# Swapping side chains on a nanobody against a GNAT acetyltransferase

The starting design was a 125-residue nanobody that sat against a GNAT family N-acetyltransferase mainly through its third binding loop, CDR3.

Target: MPDRSAVTIRAATRADVPGLSVMLQELVAAGKRTRPADEDFVLATYVAHPDGISCFVAEAGDGQLLGLQALSLAGAVNPYGTPEGWGIIGTHVSPDAARRGVGKGLFAATRAAAQAAGLPAIEAYIGAANAEGLGYYDAMGFRTWRTPEGVVCKRHDLPA

Starting nanobody: QVQLVESGGGSVQAGGSLRLSCAASGYTDSIIVMGWFRQAPGKEREGVAALNRDGSRTYYADSVKGRFTVSLDNAKNTVYLQMNSLKPEDTALYYCAADILDDTSYSGALGFAYWGQGTQVTVSA

The two are predicted to dock like this:
Amino acid sequence: MPDRSAVTIRAATRADVPGLSVMLQELVAAGKRTRPADEDFVLATYVAHPDGISCFVAEAGDGQLLGLQALSLAGAVNPYGTPEGWGIIGTHVSPDAARRGVGKGLFAATRAAAQAAGLPAIEAYIGAANAEGLGYYDAMGFRTWRTPEGVVCKRHDLPA
Amino acid sequence: QVQLVESGGGSVQAGGSLRLSCAASGYTDSIIVMGWFRQAPGKEREGVAALNRDGSRTYYADSVKGRFTVSLDNAKNTVYLQMNSLKPEDTALYYCAADILDDTSYSGALGFAYWGQGTQVTVSA
């Protein structure tokens, strides 16, 4: 079993698609994901998203991918109603990851990319029953600003 | 787990109208939003229109406002795109897209999770 081996936060490449697919399929098996987890979905949605700003991965010392965090630019037509020009963030962490620092390391990198891109804010669109997601974004300094039916939207403002 | 099937594409003269349909099947109760995208040859895919499931919010690209109308029949899990006053610049492959809110890990995907195969719209001058 993995101990507290070193974790590297780095930009995803197309070579990471199979390992990310494996990680997301673990979430499906754990009952934590119903979205697709196949390689084509991973490539199109996270690694090579047409509006993508960044996709960072957390890699264990043995090469296992422990998490991903992706950021895309919100267009006028987006599924969440995120204000145009903000970032839309998605975060997925392996059920096997015991490290509390994986999500924090991912967000440090993503926030830096959002700042370099000049975004005024990042929005997380979270199901109201998703206690894990709500707690994570609170810990990362997001705050609730709107609550569509069944959803809590949290924002992280970025200094100009 | 969600399949989307578009129909209603075809060829029309400038100024004409077409109505696209997209029927969703499978895991449809979790759909929170449906919409339309298009991609012309050599161009990036762009959002055209979307609406949320309860119909309370609609979104349109500026280039189609006043000409296109998106609507949803929840009983049939079908989204429609009424396209009026069509221009040659509207020529594209039109894709139906949908997203769900059924992710019990951190936040979900960065955009629409499910996509149809597309239906061609061709507008002649």

Numbering runs sequentially along each chain, without an antibody scheme. The binder's D99 and D103 formed salt bridges with target R35, while its L101, Y106 and L110 lay against the target's strands and a nearby helix. All structures and outcomes here came from computer prediction, with nothing measured at the bench.

## Trial 1: Y59→F + L110→F

Binder Y59 touched target V77 and G81, and L110 lay against target A70, L71, S72, I88 and I89. Judged against the starting design, the pair left predicted binding about the same and was not kept. F59 lost target V77, while F110 reached target T45, Y46 and H49, so this site apparently had room for a ring without rewarding it.

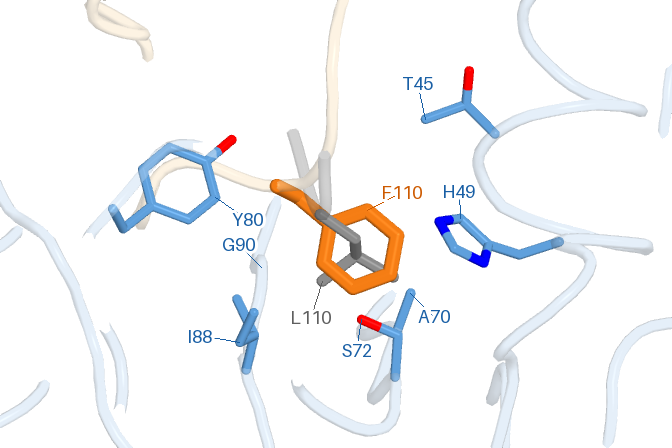
Binder L110→F near target T45, H49 and A70, with the old side chain gray, the new one orange and target residues blue. Only one of the repeated predictions is pictured each time, with dashes for its possible hydrogen bonds; the text counts only contacts that most of the models share.

## Trial 2: L101→I + L110→G

Binder L101 rested on target Y125, G127 and V151, and L110 on the strands around target S72. Carrying both swaps, the binder was predicted to match the best design so far, which stayed in place. I101 only grazed the target, but G110 made backbone hydrogen bonds to target H49 and Y80, perhaps offsetting the lost packing.

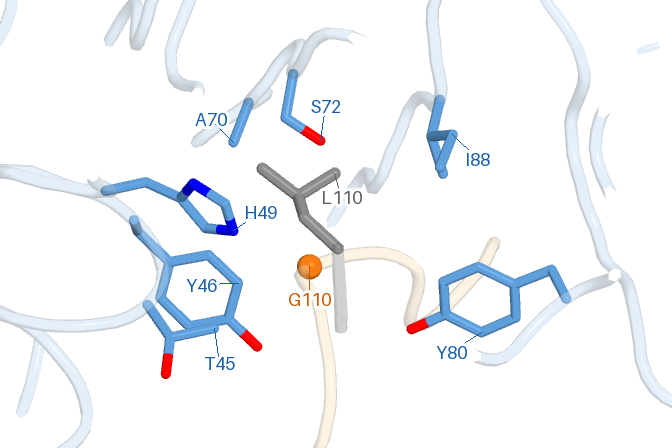
Binder L110→G near target H49, S72 and Y80.

## Trial 3: I100→D + S105→L

Binder I100 leaned on target T34 and R35, while S105 hydrogen-bonded to target K32, H92 and N130. For this pair, the model expected binding to fall. No reliable pose emerged, though leucine may have been too bulky for serine's polar niche.

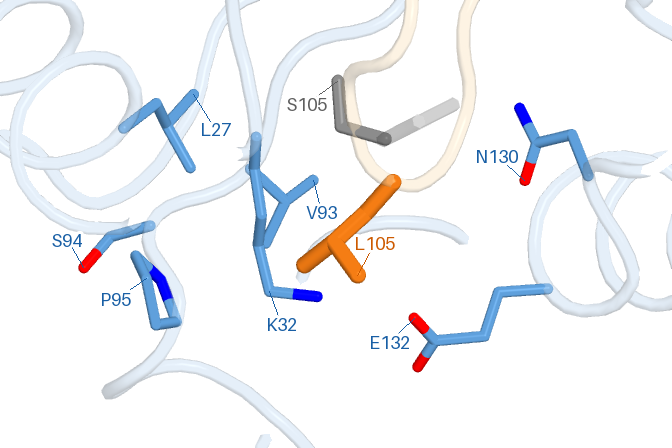
Binder S105→L near target K32, V93 and N130.

## Trial 4: Y27→E + T104→I

Binder Y27 had no lasting target contact, and T104 hydrogen-bonded to the backbone of target G31 and K32. The variant performed like the best design so far in the prediction and was set aside. E27 remained uninvolved, and I104 traded the hydrogen bonds for packing against target K32, seemingly an even exchange.

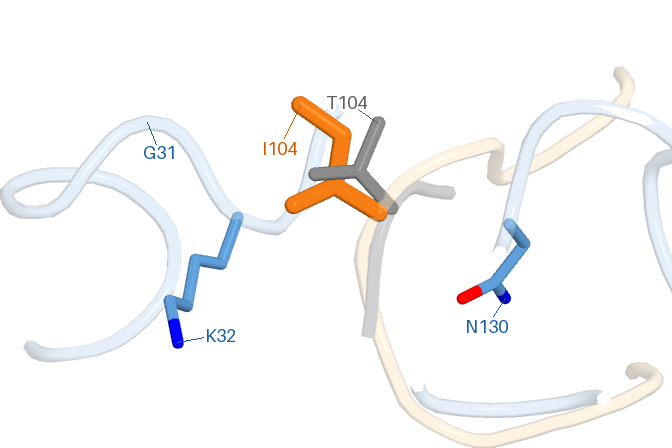
Binder T104→I near target G31, K32 and N130.

## Trial 5: D99→L + I100→D

Binder D99 paired with target R35 and hydrogen-bonded to target Y80, while I100 touched target T34 and R35. Following these swaps, predicted binding was greatly reduced. The pose was uncertain, but leucine cannot form a salt bridge, and an acid one position along may have been no substitute.

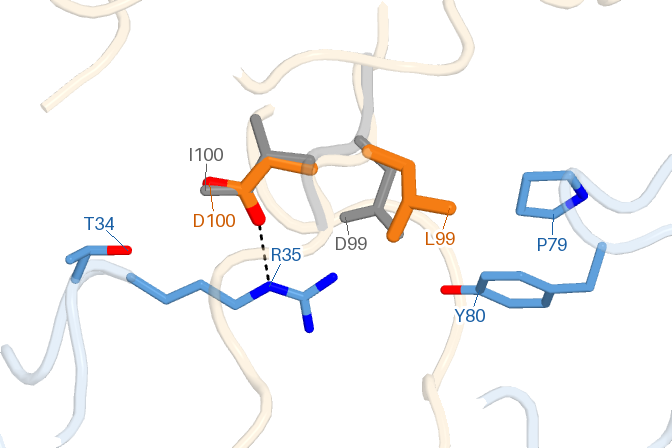
Binder D99→L + I100→D near target T34, R35 and Y80.

## Trial 6: Y106→R + F112→V

Binder Y106 lay against target T91, V93, E132 and Y136, and F112 against target N78 and P79. For the binder carrying both swaps, predicted association was disfavored relative to the best design so far. It could not be placed confidently, and losing either ring's broad packing surface could have been responsible.

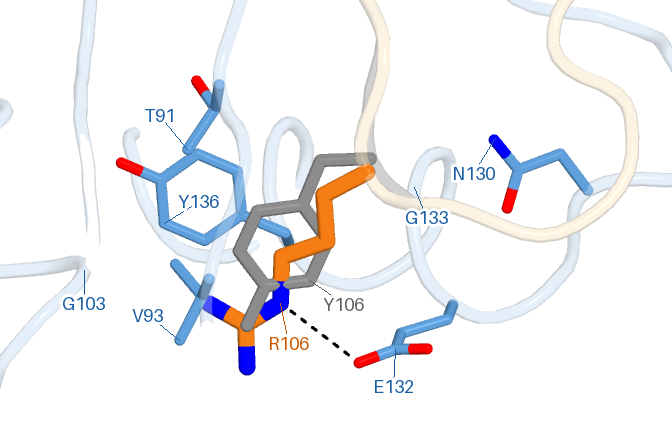
Binder Y106→R near target V93, E132 and Y136.

## Trial 7: L110→M + Y114→D

Binder L110 sat beside target A70 and I88, and Y114 rested on target P36. Judged against the best design so far, the pair sharply diminished predicted binding, leaving no dependable pose. Position 110 had already tolerated phenylalanine and glycine, so suspicion fell on Y114→D, which removed an aromatic partner for the proline.

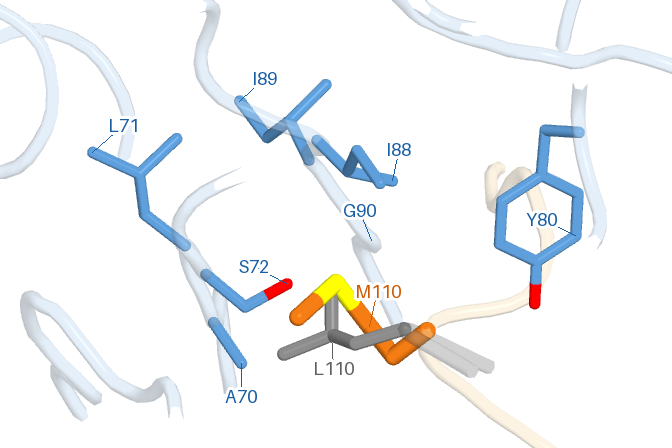
Binder L110→M near target A70, S72 and I88.

## Trial 8: I100→D + D102→T

Binder I100 and D102 both touched target T34, and I100 also met target R35. Carrying these swaps, the binder formed a modelled interaction that matched the best design so far, and neither was kept. D100 made a salt bridge with target R35, and T102 preserved the hydrogen bond to target T34. This tolerance pointed toward S105→L and D99→L as the costly swaps in trials 3 and 5.

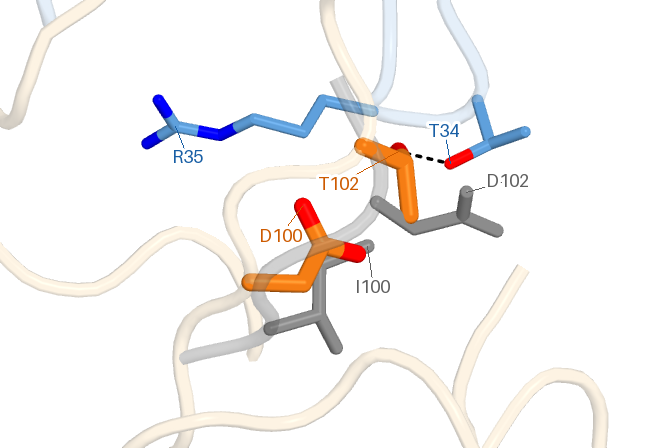
Binder I100→D + D102→T beside target T34 and R35.

## Trial 9: D99→E + G111→F

Binder D99 engaged target R35 and Y80, and the backbone of G111 hydrogen-bonded to target Y80. For this pair, the model expected binding to rise, and it became the best design so far. E99 kept both polar contacts and added packing on target P79 and Y80, while F111 met target H49. Extra packing around a preserved salt bridge plausibly explained the gain.

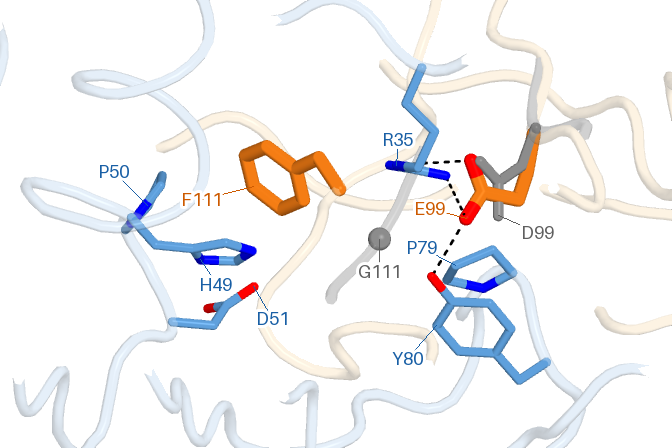
Binder D99→E + G111→F near target R35, H49 and Y80.

## Trial 10: S107→N + L110→W

Binder S107 skimmed target I89 through H92, and L110 now rested on target Y46. The variant was predicted to underperform the best design so far by a wide margin. N107 made only glancing contact, while W110 spread across target T45, Y46, H49 and A70 through S72. The contacts did not explain the loss, though tryptophan beside binder F111 may have strained the loop.

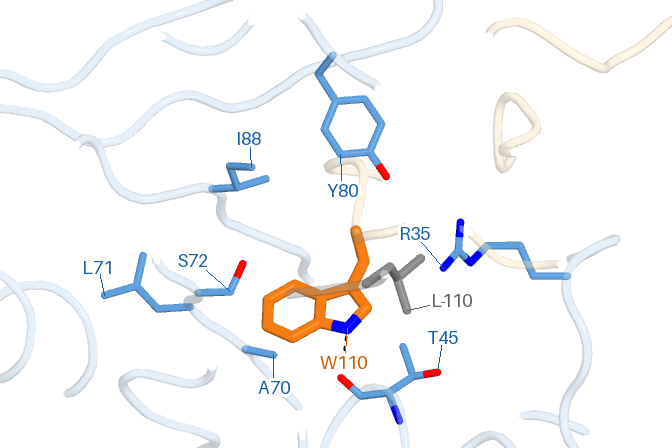
Binder L110→W near target T45, A70 and S72.

## Trial 11: L101→Y + G108→R

Binder L101 touched target G127 and V151, while G108 brushed target Y80, I89 and G90. Following these swaps, predicted binding dropped steeply. Both added bulk and polarity against the target's strands, but with no trustworthy pose the cause remained open.

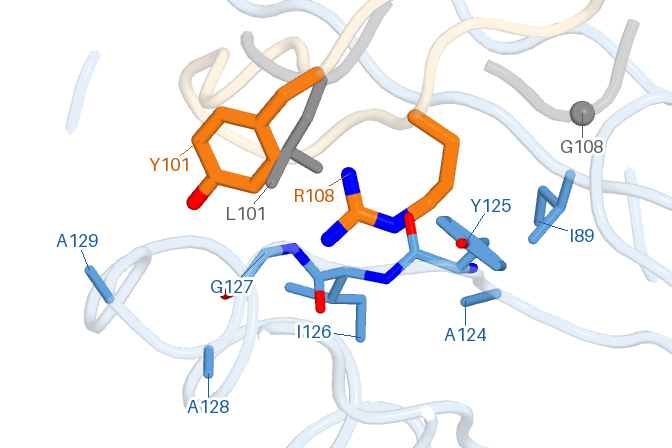
Binder L101→Y + G108→R laid onto the earlier design's pose, near target I89, Y125 and G127.

## Trial 12: F112→T + Y114→L

Binder F112 covered target N78 and P79, and Y114 covered target P36. For the binder carrying both swaps, computed association was strongly disfavored. Its pose was unresolved, but rings stack well on prolines, and two such pairings had been removed at once.

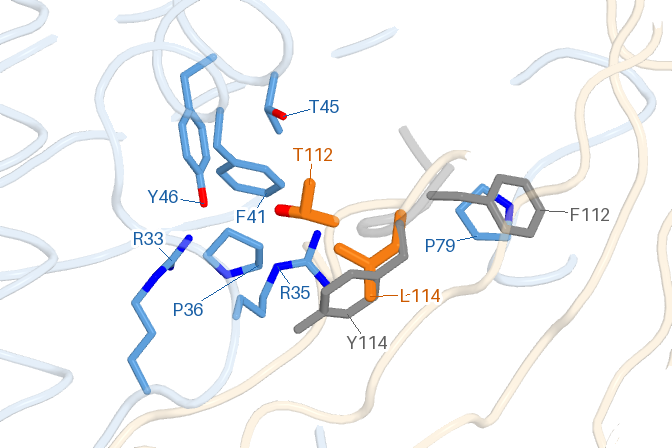
Binder F112→T + Y114→L laid onto the earlier design's pose, near target P36 and P79.

## Trial 13: R57→S + F111→G

Binder R57 hydrogen-bonded to the backbone of target Y80, despite lying near the like charge of target R146, and F111 touched target H49. Judged against the best design so far, the pair diminished predicted binding. S57 made no steady contact, and G111 regained its bond to target Y80 but lost the ring's packing. Either loss could have mattered.

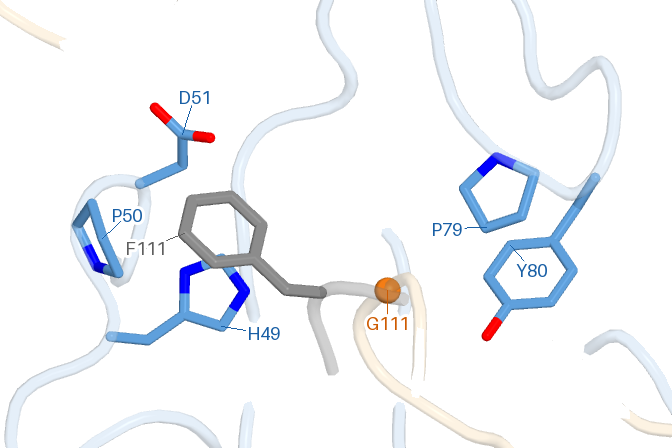
Binder F111→G near target H49, P79 and Y80.

## Trial 14: S107→Y + Y114→L

Binder S107 lightly touched the strand around target T91, and Y114 sat on target P36. Carrying these swaps, the binder formed a weaker predicted interaction than the best design so far. Y107 packed widely, including against target V93, Y136 and Y137, whereas L114 hardly reached target P36. The lost ring may have outweighed the new one, or Y107 may have competed for the site of binder Y106.

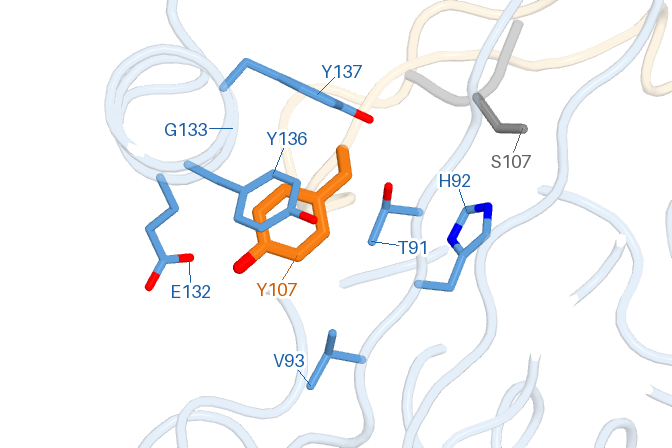
Binder S107→Y near target V93, Y136 and Y137, with the old binder laid onto the new pose.

## Trial 15: Y59→M + L110→G

Binder Y59 touched target G81, and L110 touched target Y46. For this pair, the model expected binding to rise substantially, making it the best design so far. M59 packed against target V77 and N78, G110 made only light contact, and binder L101 regained target Y125. L110→G had brought no gain in trial 2, so the benefit may have come from M59, or from glycine making room for the newer F111.

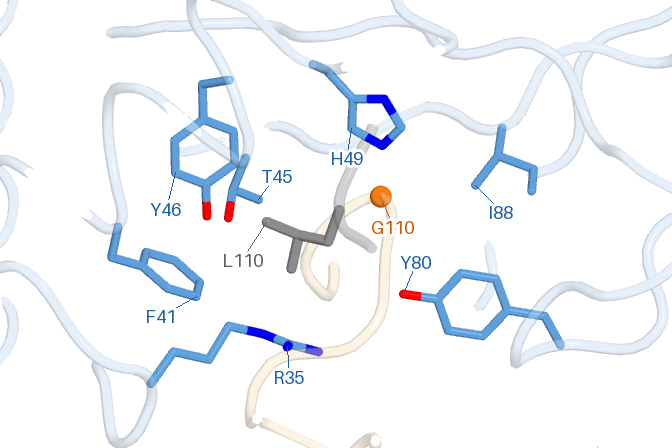
Binder L110→G near target Y46, H49 and Y80.

## Trial 16: I100→V + Y114→R

Binder I100 lay against target T34 and R35, while Y114 touched target P36 and hydrogen-bonded to the backbone of target T34. In the prediction, the variant underperformed the best design so far. V100 retained only target R35 and R114 only target P36, so a looser hold on target T34 was a possible cause.

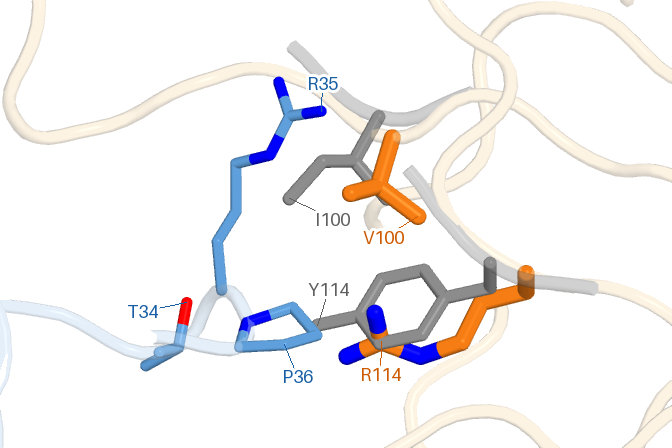
Binder I100→V + Y114→R beside target T34, R35 and P36.

## Trial 17: I100→V + G108→R

Binder I100 again started against target T34 and R35, and G108 grazed target R35, I89, G90 and Y125. Following these swaps, predicted binding was essentially unaltered, and neither was kept. R108 hydrogen-bonded to target Y80, perhaps balancing repulsion from target R35. This result implicated Y114→R in trial 16 and, less directly, L101→Y in trial 11.

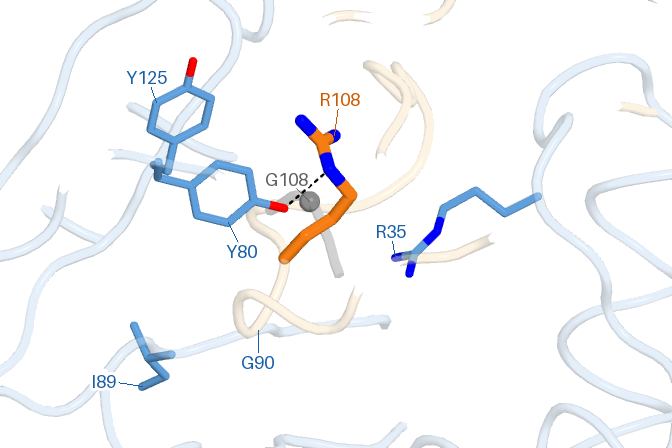
Binder G108→R near target R35, Y80 and Y125.

## Trial 18: L101→F + A113→S

Binder L101 rested on target Y125, G127 and V151, and A113 brushed target R35, P36 and F41. For the binder carrying both swaps, predicted association was favored over the best design so far, and both were kept. F101 lay on target Y125 and G127, and S113 packed against target F41. Either could have helped, and the contrast with trial 11 hinted that position 101 accepted a ring only without tyrosine's hydroxyl.

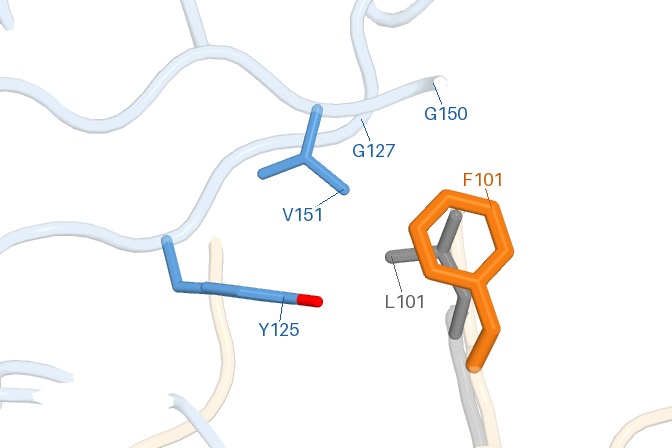
Binder L101→F near target Y125, G127 and V151.

## The final design

The best design overall carried Y59→M + D99→E + L101→F + L110→G + G111→F + A113→S. Its interface was modelled confidently, and its predicted binding was far better than at the start.

Final nanobody: QVQLVESGGGSVQAGGSLRLSCAASGYTDSIIVMGWFRQAPGKEREGVAALNRDGSRTMYADSVKGRFTVSLDNAKNTVYLQMNSLKPEDTALYYCAAEIFDDTSYSGAGFFSYWGQGTQVTVSA

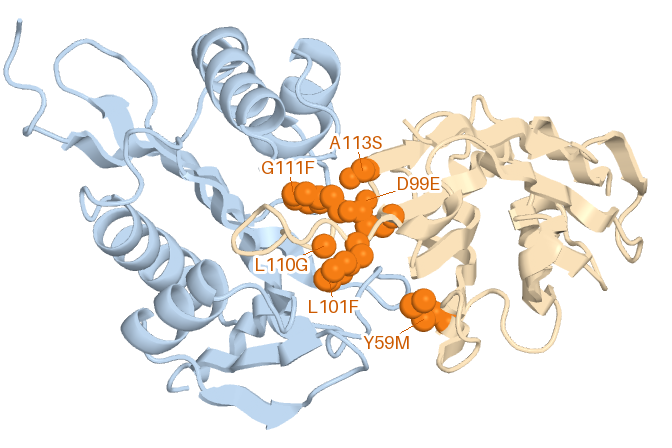
The whole final complex, with the target pale blue, the binder pale orange and side chains that differ from the start as orange spheres.

## What this target wants from a binder

The predictions favored an acid at binder position 99 facing target R35, supported by small polar residues at 102 through 105. Around these they favored aromatic side chains: binder F101 on target Y125 and G127, Y106 by target V93 and Y136, F111 by target H49, F112 on target P79, and Y114 on target P36. The best combination also had methionine at binder 59 against target V77, glycine at 110 and serine at 113. Binder positions 100 and 104 appeared more forgiving.

The predictions argued against removing the acid at binder 99, enlarging 105 or 107, placing tyrosine at 101 or tryptophan at 110, or giving up R57, Y106, F111, F112 or Y114. Because every swap came in a pair, these assignments remained inferences, with the most consistent evidence at binder Y114, where every replacement accompanied weaker predicted binding.